Mutating a minibinder against the TRIP12 HECT domain

Target, from the HECT domain of the rat E3 ubiquitin ligase TRIP12: PDHGYTHDSRAVKFLFEILSSFDNEQQRLFLQFVTGSPRLPVGGFRSLNPPLTIVRKTFESTENPDDFLPSVMTCVNYLKLPDYSSIEIMRDKLLIAAREGQQSFHLS

Starting binder, 63 residues: PPYPALPSPLELLAYLLDFIAEVAAEAENPEDYTIDDFFDNPENQAEFMRRLREIVEALRAAQ

The target site is a hydrophobic surface, including Phe16, Phe30, Leu31, Leu40, Phe45 and Leu52, bordered by polar residues such as Asp2, Asn24, Arg28 and Arg46. The binder covers it with three helices. Both the complexes and the binding outcomes drawn from them are computed, not measured. Each candidate is compared with its parent, the best design so far.

Q: How does S8P+L10S fare?

A: It ties in silico and is set aside. Binder Pro8 reaches target Asp2, while Ser10 trades leucine's packing on target Pro51 for hydrogen bonds to Asp2 and the Ile54 backbone. Losses elsewhere may offset these gains.

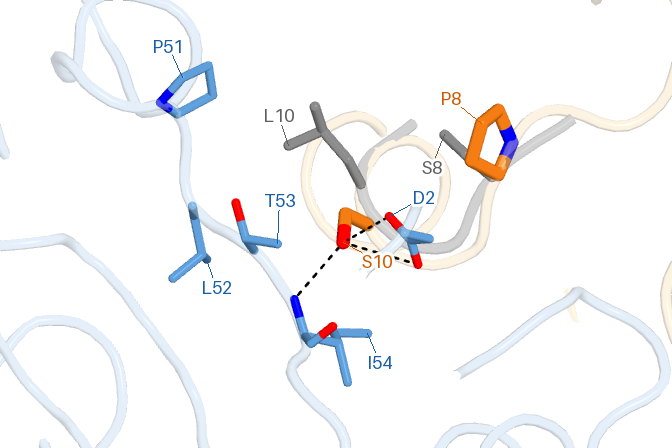
S8P+L10S near target Asp2, Pro51 and Ile54, with old side chains gray, new ones orange and target residues blue. The close-ups each come from a single predicted structure, whose polar contacts are dashed; the text goes by what most predictions agree on, which may be fewer bonds.

Q: What about L10S+Q45Y?

A: It outperforms the parent in silico, and both mutations are kept. Binder Ser10 again bonds to the target's Ile54 backbone. In helix 3, Gln45 only grazes target Asn24, whereas the larger tyrosine rests against it and hydrogen-bonds to its backbone. That plausibly helps, though neither mutation is tested alone.

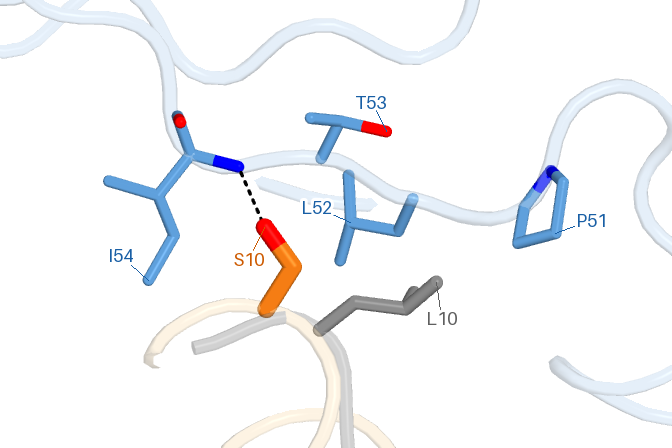
L10S beside target Pro51, Thr53 and Ile54.

Q: What does S10F+A58V do?

A: The prediction is level, so the parent stays. Binder Phe10 exchanges serine's hydrogen bond for packing on target Pro51, perhaps an even trade. Binder position 58 has no lasting contact either way.

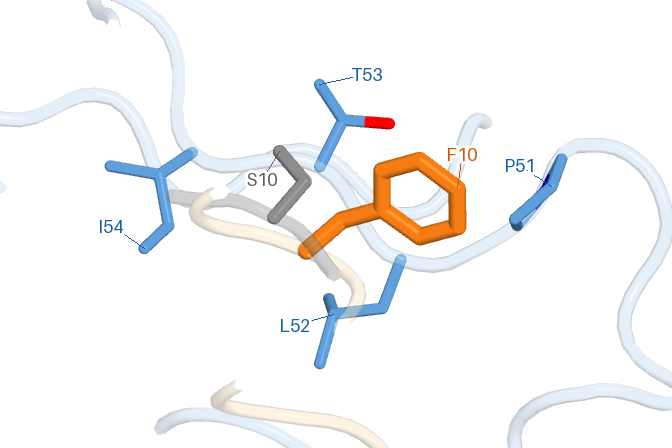
S10F beside target Pro51 and Ile54.

Q: How does F39Q+I55L compare?

A: It comes out behind in the prediction. In helix 2, binder Phe39 lies against target Gln27, Arg28 and Leu31. Glutamine adds hydrogen bonds but leaves Leu31, suggesting that polar contacts replace the ring poorly. Binder Leu55 touches target Phe16 as isoleucine does, but may share the blame.

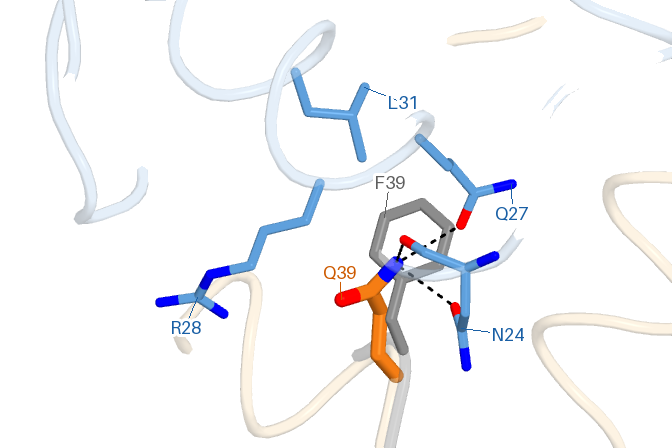
F39Q among target Asn24, Gln27, Arg28 and Leu31.

Q: And S10H+R60H?

A: It draws with the parent in silico. Binder His10 loses serine's backbone bond and only brushes target Leu52, while His60 turns a salt bridge with target Glu17 into a hydrogen bond. Neither original interaction appears essential here.

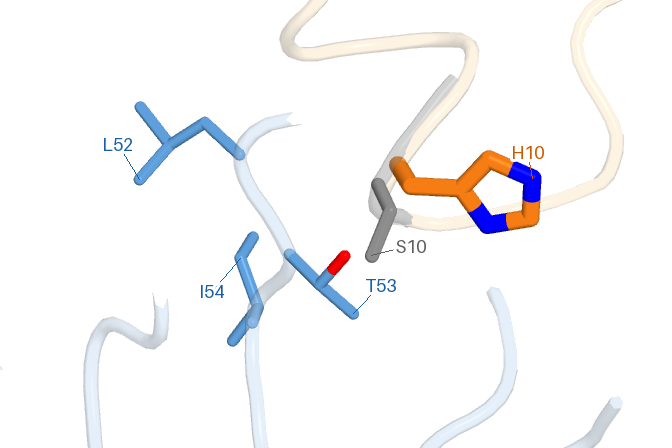
S10H near target Leu52, Thr53 and Ile54.

Q: What follows from V56A?

A: Predicted stability hardly moves, and the parent stays. In helix 3, binder Val56 sits against target Phe16 and Glu17. Alanine merely skims them, so that packing seems dispensable.

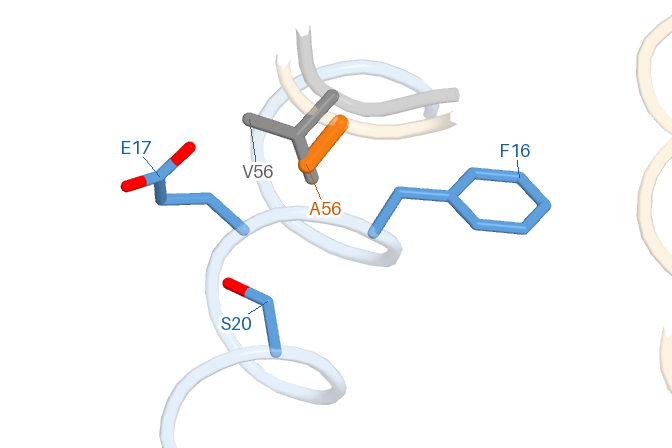
V56A facing target Phe16, Glu17 and Ser20.

Q: How does P7A turn out?

A: It finishes even in the prediction. The binder's loop proline has no lasting contact, and alanine scarcely reaches target His7. Its neighbors gain hydrogen bonds to target Asp2 but lose some packing.

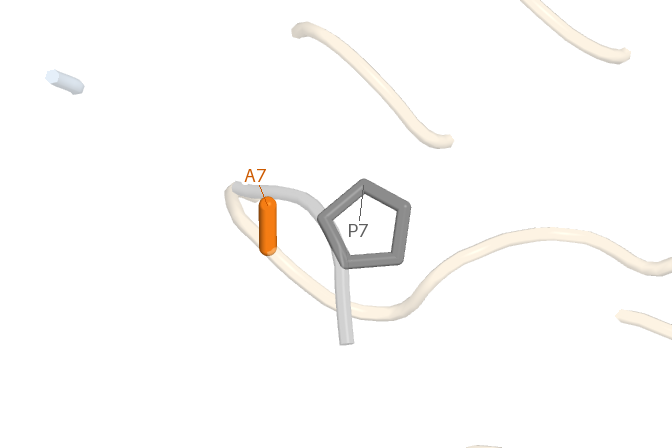
P7A, with no target residue close enough to draw.

Q: What happens with I20A+V56A?

A: The pair is predicted to stabilize the complex and is carried forward. In helix 1, binder Ile20 touches target Leu31, Leu40 and Phe45; alanine keeps only Leu40. Since V56A alone is neutral, I20A appears to make the difference, alone or with its partner. A smaller side chain may let the helix settle differently, consistent with binder Asp18 gaining a salt bridge to target Arg46.

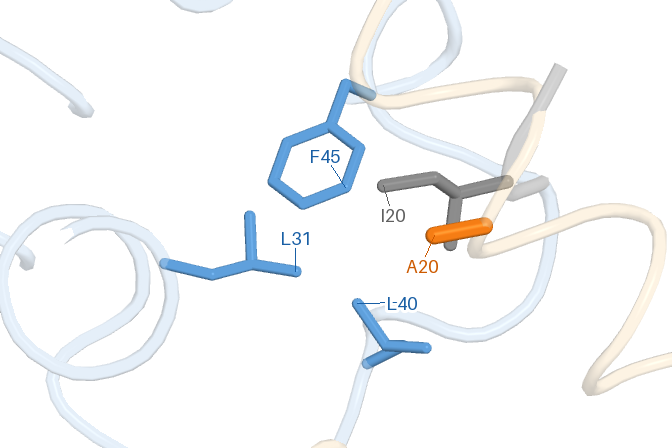
I20A beside target Leu31, Leu40 and Phe45.

Q: Where does L17F land?

A: It comes out slightly ahead in the prediction and becomes the parent. In helix 1, binder Leu17 meets target Leu31 and Phe45. Phenylalanine also reaches target Phe30, Val34 and Leu52, probably filling this hydrophobic patch more completely.

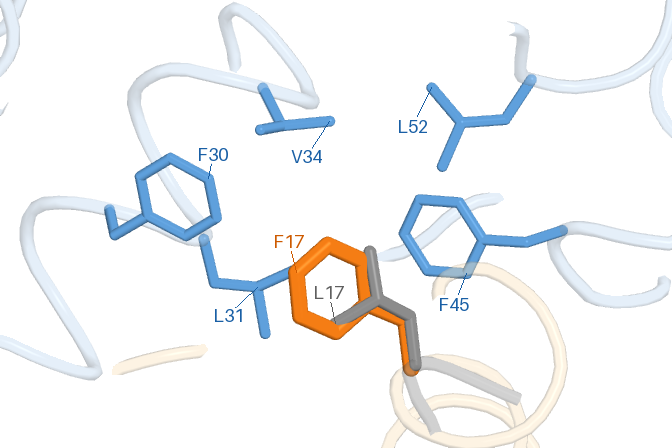
L17F among target Phe30, Leu31, Val34, Phe45 and Leu52.

Q: What about P9L+L13F?

A: This candidate underperforms in silico. Both helix 1 residues extend their reach, Leu9 to target Asp2 and Tyr5, and Phe13 to target Phe30. However, binder Phe17 loses that same Phe30, and binder Ser10 loses its backbone bond. The added bulk may displace neighbors, though the two effects cannot be separated.

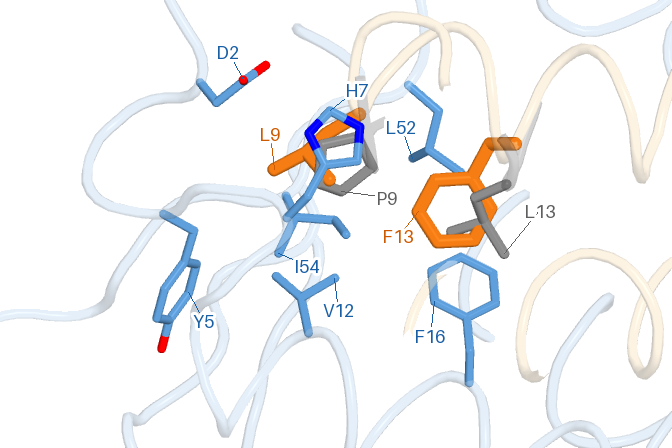
P9L+L13F near target Asp2, Tyr5, Phe16 and Leu52.

Q: What does Y15E do?

A: It makes little predicted difference and is not kept. Unlike tyrosine, binder Glu15 touches target Arg46 from helix 1, but the opposite charges form no salt bridge.

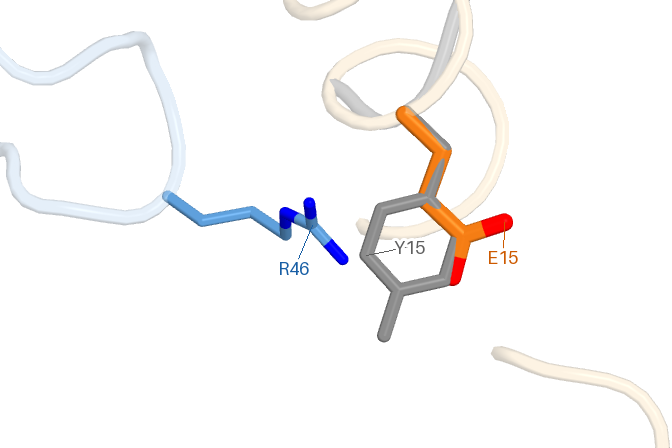
Y15E beside target Arg46.

Q: How does I35Q+F39T fare?

A: It is predicted to destabilize the complex severely. In helix 2, binder Gln35 retains most of isoleucine's contacts and adds hydrogen bonds, but puts a polar amide beside target Leu31 and Leu40. Binder Thr39 loses the ring's packing on target Gln27 and Leu31. Either or both may sacrifice hydrophobic burial that hydrogen bonds cannot repay.

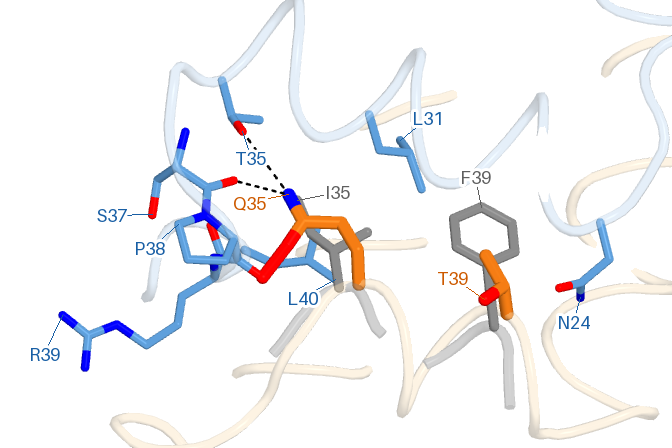
I35Q+F39T near target Asn24, Leu31, Pro38 and Leu40.

Q: And L13W+A56M?

A: The prediction puts it far behind. Binder Trp13 reaches target Leu15, Phe30, Val34 and Leu79 but abandons Phe16, and nearby hydrogen bonds disappear. Binder Met56 presses on target Phe16 and Glu17, which alanine only skims. Crowding at position 13 would also fit the Phe13 result, although neither is isolated.

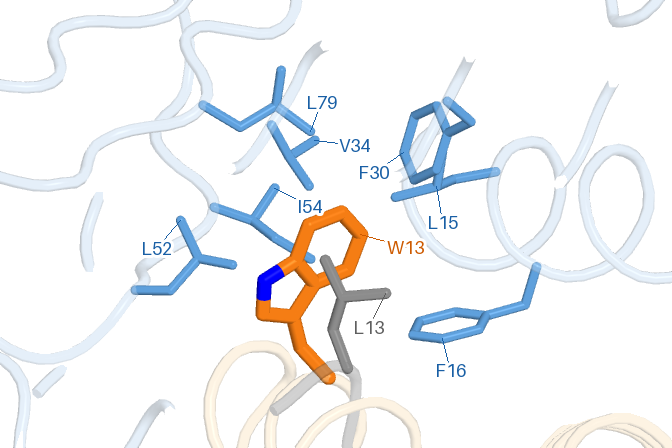
L13W among target Phe16, Phe30, Val34 and Leu79.

Q: What follows from S10E?

A: It underperforms the parent in silico. Binder Glu10 keeps serine's contacts with target Thr53 and Ile54, so these do not explain the loss. Since candidates with phenylalanine or histidine here hold level, repulsion from target Asp2 is a likelier cause than size.

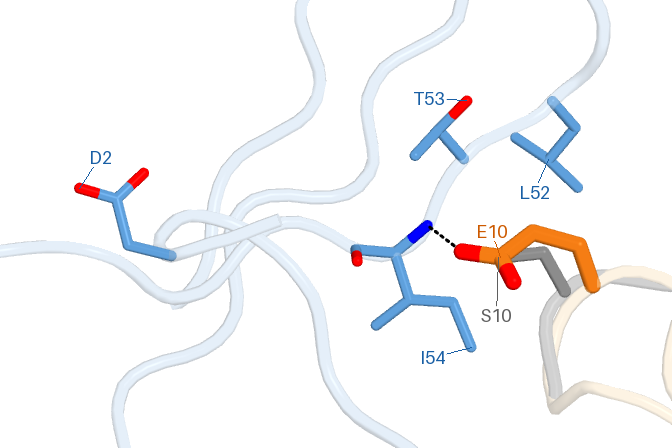
S10E near target Asp2, Thr53 and Ile54.

Q: How does S8P compare on its own?

A: It comes out ahead in the prediction and is kept. Like serine, binder Pro8 only grazes target Asp2 and His7, but binder Ser10 now pairs backbone to backbone with target Ile54. Proline may stiffen the entry to helix 1 in a useful position. Its earlier tie suggests the benefit depends on the surrounding sequence.

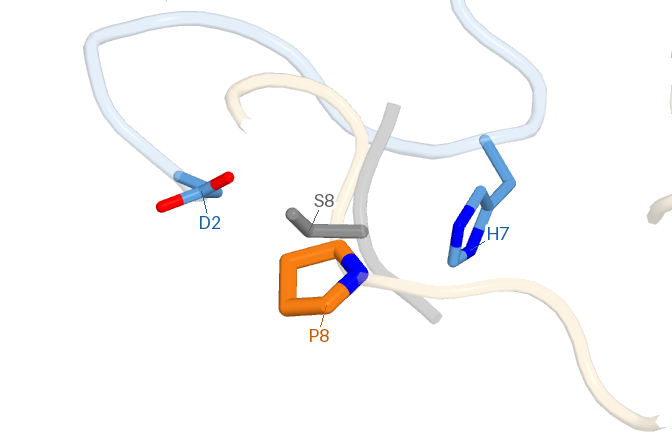
S8P near target Asp2 and His7.

Q: What happens with A5E+N41D?

A: The result is a tie in silico. Neither binder loop position holds a target contact before or after, and a new salt bridge from binder Glu11 to target Arg46 brings no evident benefit.

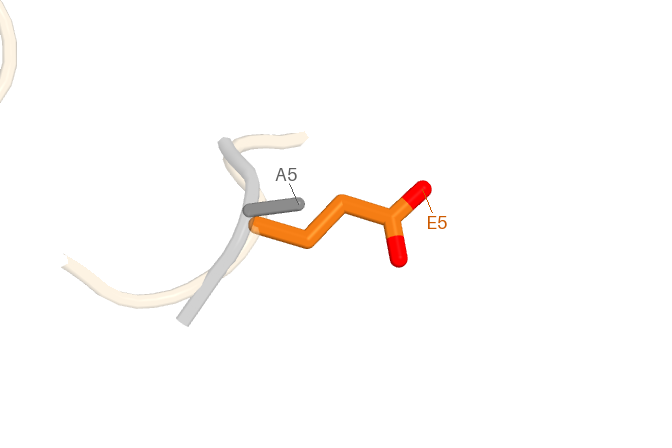
A5E, with no target residue close enough to draw.

Q: Where does Y3P+A5E land?

A: It falls behind in the prediction. Neither position engages the target in either design, so direct contacts offer no explanation. Given the previous tie with A5E, proline may be altering the binder's opening loop, but this is uncertain.

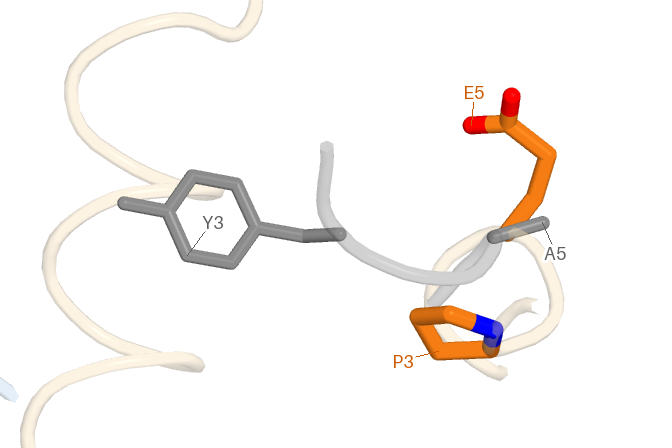
Y3P+A5E, with the old binder laid onto the new pose and no target residue close enough to draw.

Q: What does S10A+D40N do?

A: It is predicted to destabilize the complex. Binder Ala10 rests on target Thr53 and Ile54 but loses serine's hydrogen bonds to Asp2 and Ile54. In helix 2, neutral Asn40 gives up aspartate's salt bridge with target Arg28. Either loss could be responsible.

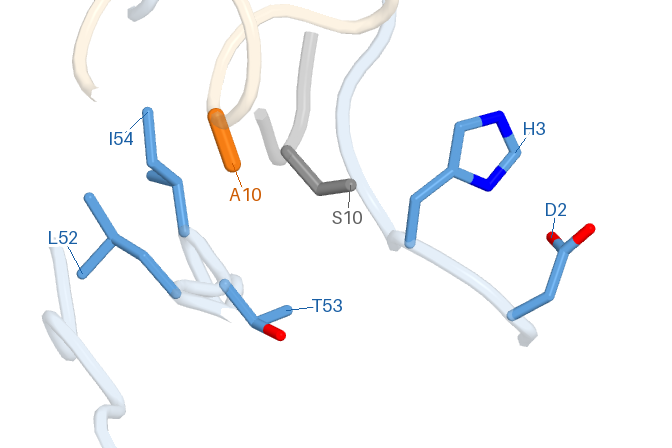
S10A near target Asp2, His3, Thr53 and Ile54.

The best design carries S8P+L10S+L17F+I20A+Q45Y+V56A. It far outperforms the starting binder in silico, with a confidently modeled interface.

Final sequence: PPYPALPPPSELLAYLFDFAAEVAAEAENPEDYTIDDFFDNPENYAEFMRRLREIAEALRAAQ

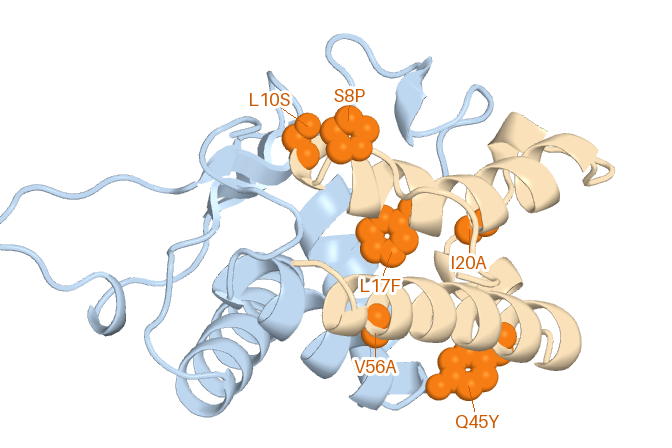
The final complex, with the target pale blue, the binder pale orange and mutated side chains as orange spheres.

The predictions favor a closely fitted hydrophobic center: binder Leu13 and Phe17 against target Phe30 and Leu52, binder Ile35 and Phe39 around target Leu31, and helix 3 covering target Phe16. Small alanine suits binder position 20 and suffices at 56.

At the rim, they favor binder Pro8 leading into Ser10, which bonds to target Asp2 and Ile54. The preferred design also sets binder Tyr45 against target Asn24, and binder Asp18 and Asp40 opposite target Arg46 and Arg28, respectively. The predictions argue against glutamate at binder position 10 and, from paired mutations only, against aromatics at 13 and polar replacements at 35 and 39, even when these add contacts.